A binder for the chemotaxis response regulator CheY of Gracilibacillus faced a chemically mixed site. Aromatic and aliphatic side chains, spread over helix and loops, lay among charged and polar groups that are costly to bury without partners.

The target sequence was: MKKTVIIADDSRFMRHWLKQTIEKHHYLVIAEASTGLESIKAYQQHKPDIIILDIIMPKSNGLDALKKIKGLDPCANVIMVSSLATHDNVTRALHHGAKDFIIKPHFHNLIQIMDNIFD

The starting minibinder, of 93 residues, was: MERLIEETDSIRMALKIKDGKLYLVVELIDGGEVVKRKEVPVPEAYSEEEIFKVQKAKAHDIKTYFEGRSPEEIKKGAKMFMEDQQNYIEGLN

Modelled complex:
């Protein structure tokens, strides 16, 4: 059975690109979100196997969404993505329980990271 | 008086100050010609450097996403990217 994924990113371009990339493998995107609030609601509604969560969204910080999702479900599998990969952002994401952090556009390891969650 | 953020064969992004107000400029390029241009006003709460840093990061290596794509797919993707940057800036209000 396919593992389910939510993609949270304010960019329609990025969500389209990610969906095409990950659905080539045994994953299914079941919902999309464009804000931190939408991502939290979508997580609660769908309970995906993975949520891919962007840090930079208008009027919201993906790190705050990470904290709330992990607070609601400590077992949540959150993969953070960002075009702004500072040492602080990476450290904070991992501290708050993200499975991994990917620096855009370097998605070469995305599928491997996702697969490793379930090994 | 434009400060370049990023330029590829399909899209150009820059910052512009006009009458003391900051704008994000996004242009679609086809065949070496600008075929569409948007000037999106940036809310006063955000500095030029803040916007430059975020927009530079968002534009970073956009060509990588288009590798192996047809010209039609690249044109469609560039248009989506332009709309995303407009929506991002307008969402800051």
């Amino acid at each position: 059975m396919k593992k389910t994924v939510i993609i949270a990113d304010d960019s329609r371009f990025m969500r389209h690109w990610l969906k095409q990339t990950i659905e080539k493998h045994h994953y299914l995107v079941i919902a999309e979100a464009s804000t931190g609030l939408e991502s939290i609601k979508a997580y609660q509604q769908h309970k995906p196997d993975i949520i891919i969560l962007d840090i930079i969204m208008p009027k919201s910080n993906g790190l705050d969404a990470l904290k709330k999702i992990k607070g609601l479900d400590p077992c949540a599998n959150v993969i953070m993505v960002s075009s702004l990969a500072t040492h602080d952002n990476v450290t904070r994401a991992l501290h708050h329980g993200a499975k991994d952090f990917i620096i855009k556009p370097h998605f070469h390891n995305l599928i491997q990271i996702m697969d490793n969650i379930f090994d | 008086m434009e400060r370049l953020i990023e330029e590829t064969d399909s899209i150009r992004m820059a910052l512009k100050i006009k009458d003391g107000k900051l704008y994000l400029v996004v242009e679609l390029i086809d065949g070496g010609e600008v075929v569409k241009r948007k000037e999106v006003p940036v809310p006063e709460a955000y500095s030029e450097e803040e916007i430059f840093k975020v927009q530079k990061a968002k534009a970073h290596d956009i060509k990588t996403y288009f590798e192996g794509r047809s010209p039609e797919e690249i044109k469609k993707g560039a248009k989506m990217f332009m709309e995303d940057q407009q929506n991002y800036i307008e969402g800051l209000n």

Nothing was measured; all structures and effects on binding were computed. The binder met CheY with two helices. Each mutant carried swaps in the binder and was compared with the best design so far, called the reference.

D61->E lengthened a first-helix aspartate that lay against target P105. The swap seemed to enhance predicted affinity and was kept. The glutamate also reached target M14 and K104 and hydrogen-bonded to target S83, which probably outweighed a lost salt bridge between binder K58 and target D10.

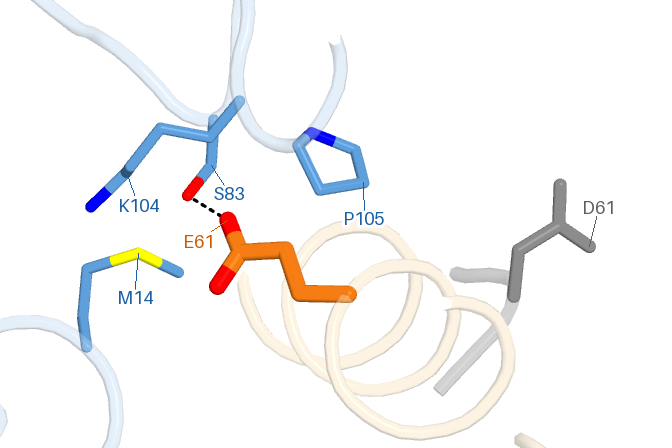
D61->E is shown with target M14, S83, K104 and P105, the old side chain gray, the new orange and the target's residues blue. Here and below, any dashes link polar atoms that lie close in one sampled model; a bond that most other predictions lack is treated as absent in the text.

I62->T replaced the adjacent isoleucine, which rested on target F13. Carrying it, the modelled complex appeared far more stable, and it became the reference. Threonine made no lasting contact, but binder Y65 gained packing against target M14 and P105, so removing bulk may have let the helix settle differently.

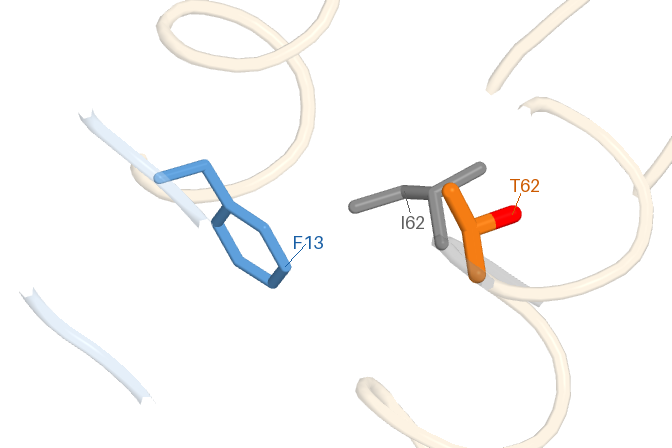
I62->T is shown beside target F13.

I11->V/T62->V altered a strand residue and the new threonine, neither in steady contact with CheY. Predicted engagement waned sharply. V62 met target F13, while binder Y65 lost target M14, P105 and F107. That loss may have outweighed two new salt bridges, though neither swap could be blamed alone.

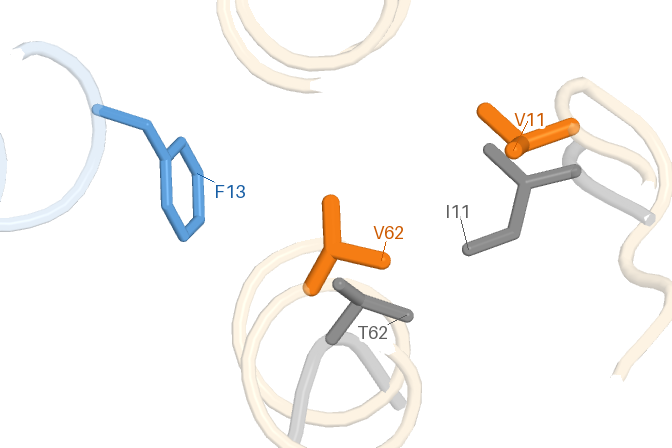
I11->V/T62->V is shown with target F13.

G77->L/D84->F changed two second-helix residues: a glycine grazing target F13, and an aspartate hydrogen-bonded to target S11 and the backbone of R12 and F13. The pair seemed to diminish predicted affinity greatly, and no reliable pose emerged. Phenylalanine cannot form those bonds, a plausible cause, although the leucine may also have crowded the interface.

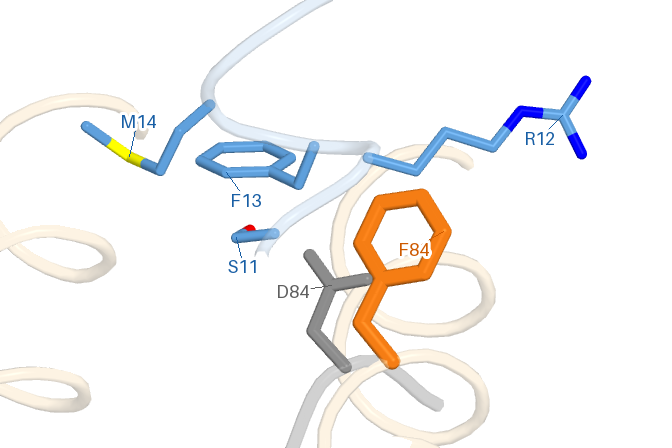
D84->F is shown with target S11, R12, F13 and M14.

R69->Q/L92->V replaced a loop arginine that brushed target W17 and a second-helix leucine seated on target P58. The computed complex appeared less stable than the reference. Glutamine brushed W17 as before, but valine hardly reached P58, making the shortened side chain the likelier cause.

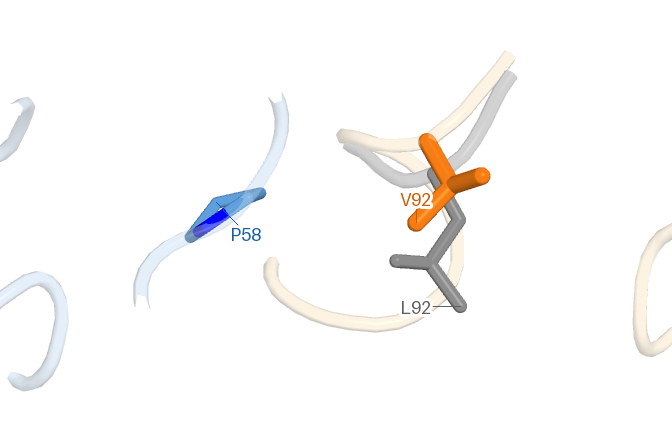
L92->V is shown beside target P58.

E61->D/F66->I shortened the glutamate contacting target S83, K104 and P105 and removed a first-helix ring lying on target F13. Predicted engagement waned steeply, leaving no trustworthy pose. Reversing the earlier extension probably contributed, but the cost of losing the ring could not be separated from it.

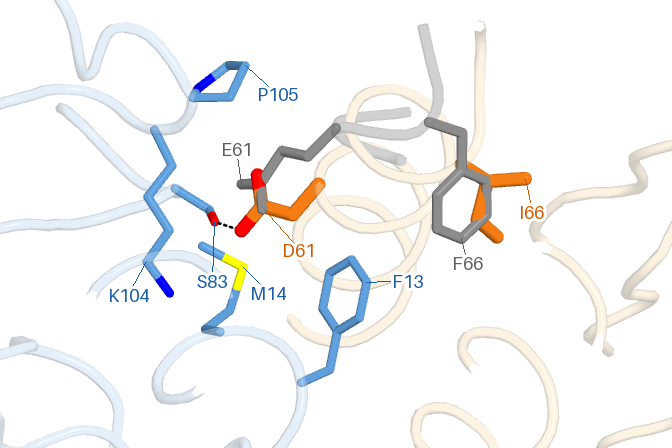
E61->D/F66->I is shown with target F13, M14, S83, K104 and P105.

T62->V/G77->V put valines in place of a threonine without steady contacts and the glycine grazing target F13. Together they seemed to enhance predicted affinity, and both were kept. They met F13 from separate helices, plausibly burying its ring more fully. Since V62 had also featured in a losing mutant, its value apparently depended on the accompanying swap.

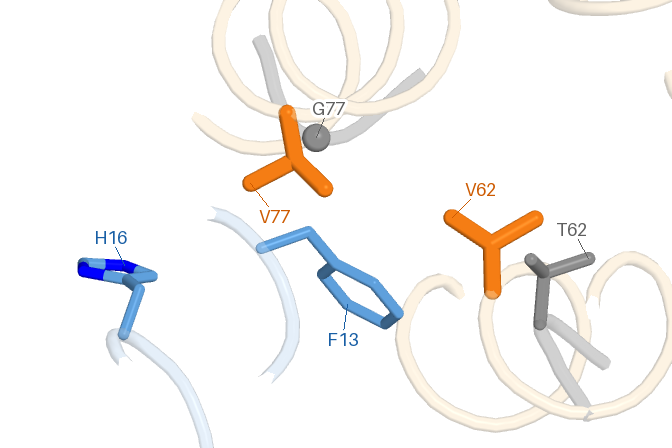
T62->V/G77->V is shown with target F13 and H16.

L22->K/V54->L/E61->L/T64->A changed a strand residue without target contacts and three first-helix residues. On CheY, V54 had skimmed L84, E61 had met M14, S83, K104 and P105, and T64 had leaned on W17 and P105. The modelled complex appeared less stable than the reference. L54 now packed against target L84, but L61 lost the hydrogen bond and A64 scarcely reached target W17, losses that probably dominated.

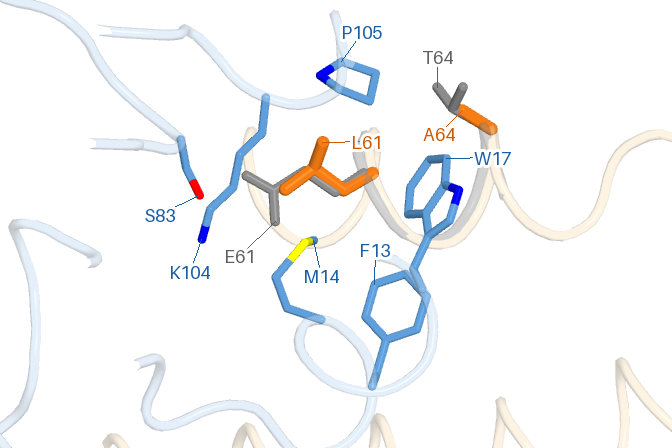
E61->L/T64->A is shown with target F13, M14, W17, S83, K104 and P105.

I11->V alone trimmed the strand isoleucine, which had no steady partner on CheY. Predicted engagement persisted essentially unchanged, and the reference stood. Valine made no contact either, suggesting that this swap by itself had not caused the earlier drop.

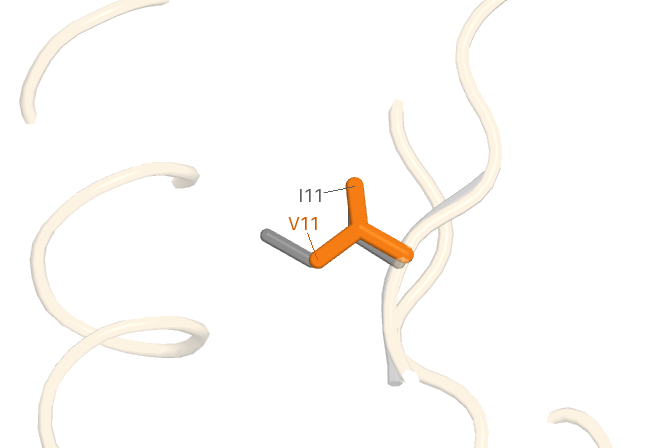
I11->V is shown, with no target residue near enough to draw.

G91->L added a side chain where the second helix passed lightly over target P58 and K59. It seemed to diminish predicted affinity severely. Leucine packed against P58 and binder D84 gained a salt bridge to target R12, so the contacts did not explain the result; there may have been too little room.

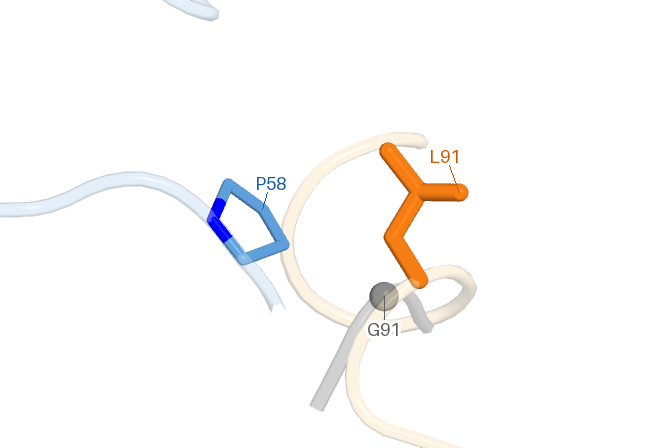
G91->L is shown beside target P58.

K21->R/V54->I/H60->Y/M82->I changed the valine skimming target L84, a first-helix histidine on target P105, and two residues without target contacts, in a strand and the second helix. The computed complex appeared more stable and became the reference. I54 bridged target I56 and L84, Y60 stayed on P105, and R21 and I82 made no steady contact. Broader nonpolar packing at position 54 was a plausible reason, though no swap was isolated.

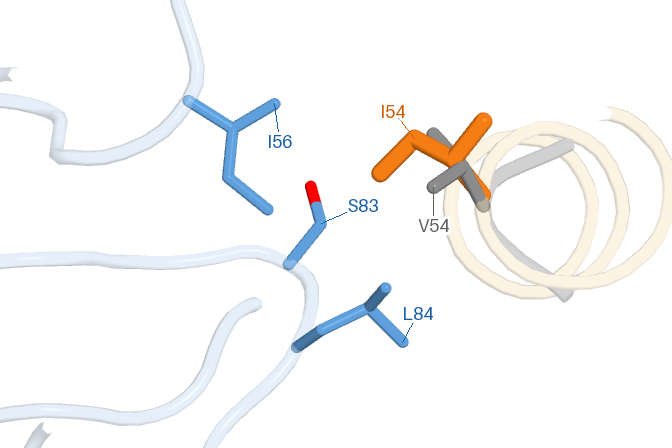
V54->I is shown with target I56, S83 and L84.

E83->I removed a second-helix glutamate that formed a salt bridge with target R12. Predicted engagement persisted at about the same level, and the swap was not kept. Isoleucine found no partner, while binder M80 gained target H16. The bridge perhaps contributed little, as is common for ion pairs competing with water.

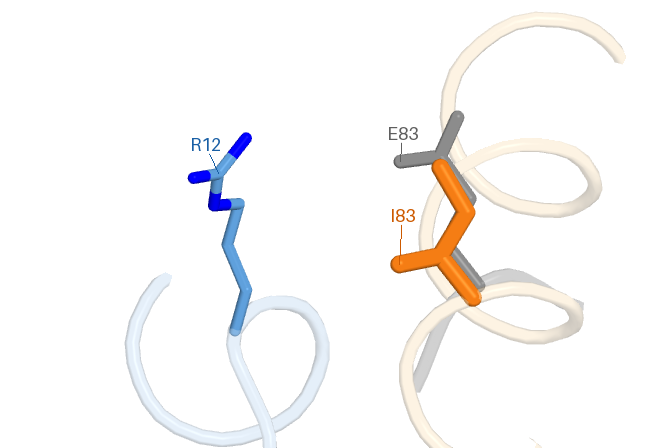
E83->I is shown beside target R12.

I54->V/Y88->H shrank the isoleucine spanning target I56 and L84 and a second-helix tyrosine covering target I56 and P58. The pair seemed to diminish predicted affinity. Both positions lost I56, and a new hydrogen bond from H88 to target D10 apparently failed to repay that nonpolar contact.

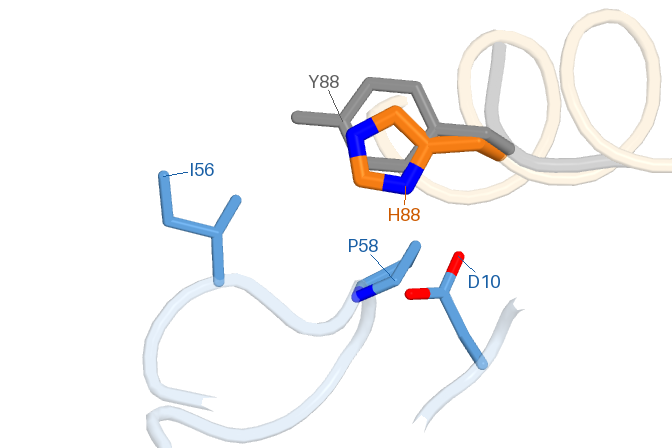
Y88->H is shown with target D10, I56 and P58.

E61->P replaced the glutamate that bonded to target S83 and touched target M14, K104 and P105. Carrying proline, the modelled complex appeared less stable than the reference. That packing survived, but the hydrogen bond vanished, as it had with leucine. Proline may also have distorted the helix, since binder I54 lost target L84.

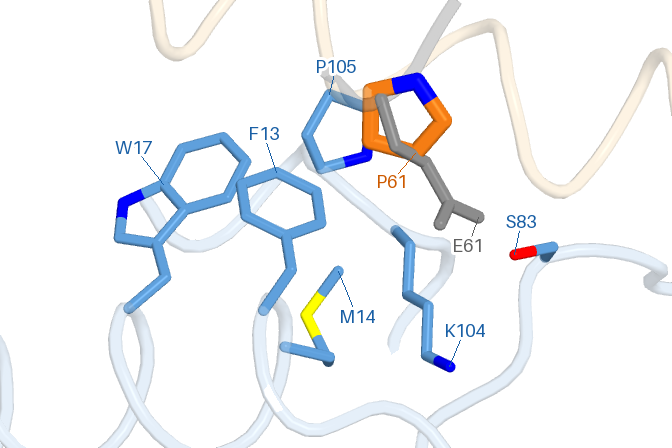
E61->P is shown with target F13, M14, W17, S83, K104 and P105.

L92->R placed a charge where leucine sat on target P58. Predicted engagement waned markedly. Arginine left P58 and only grazed target I56. As with the earlier valine, the likely cost was the loss of close nonpolar contact with the proline ring.

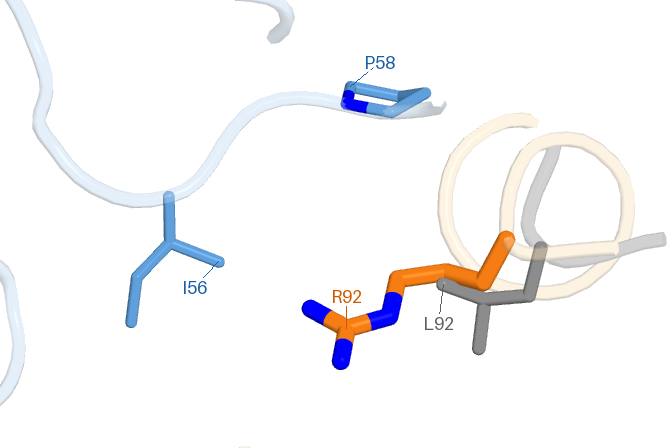
L92->R is shown with target I56 and P58.

E83->L again replaced the glutamate paired with target R12. It seemed to leave predicted affinity intact, and the reference was retained. Like isoleucine, leucine made no steady contact while binder M80 gained target H16, suggesting that the salt bridge was dispensable or readily offset.

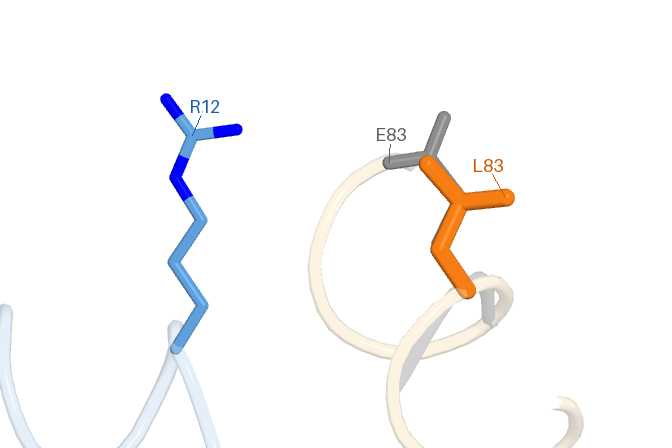
E83->L is shown beside target R12.

The best design carried K21->R/V54->I/H60->Y/D61->E/I62->V/G77->V/M82->I and was predicted to bind far better than the start, through a confidently modelled interface.

Its sequence was: MERLIEETDSIRMALKIKDGRLYLVVELIDGGEVVKRKEVPVPEAYSEEEIFKIQKAKAYEVKTYFEGRSPEEIKKVAKMFIEDQQNYIEGLN

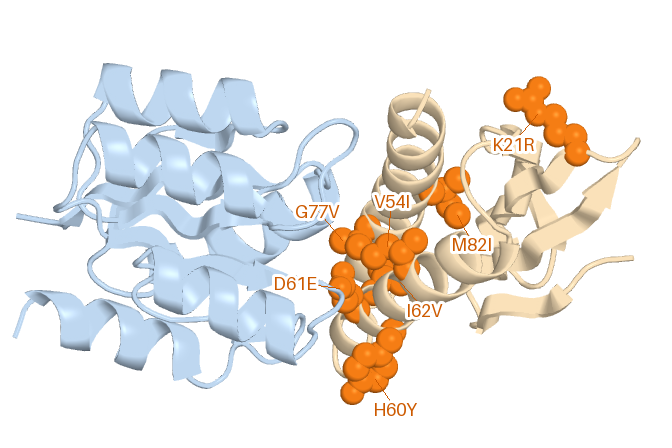
The final complex is shown with CheY pale blue, the binder pale orange and the side chains that differ from the start as orange spheres.

Overall, the predictions favored nonpolar cover for three patches of CheY. Target F13 was surrounded by binder V62, Y65, V77, M80 and F81, with the valines supported only as a pair. Target I56, P58 and L84 suited the sizeable hydrophobic side chains of binder I54, Y88 and L92, while target W17 and P105 were covered by binder Y60, T64 and Y65. Two binder carboxylates supplied polar anchors: E61, long enough to reach target S83, and D84, which bonded to target S11 and the adjoining backbone but was never varied alone.

The predictions disfavored proline at binder position 61, a bulky replacement for G91 and arginine at 92, along with combinations that removed either anchor or uncovered target I56. Binder positions 11 and 83 tolerated the aliphatic swaps tried, and added salt bridges were no dependable sign of stronger predicted binding.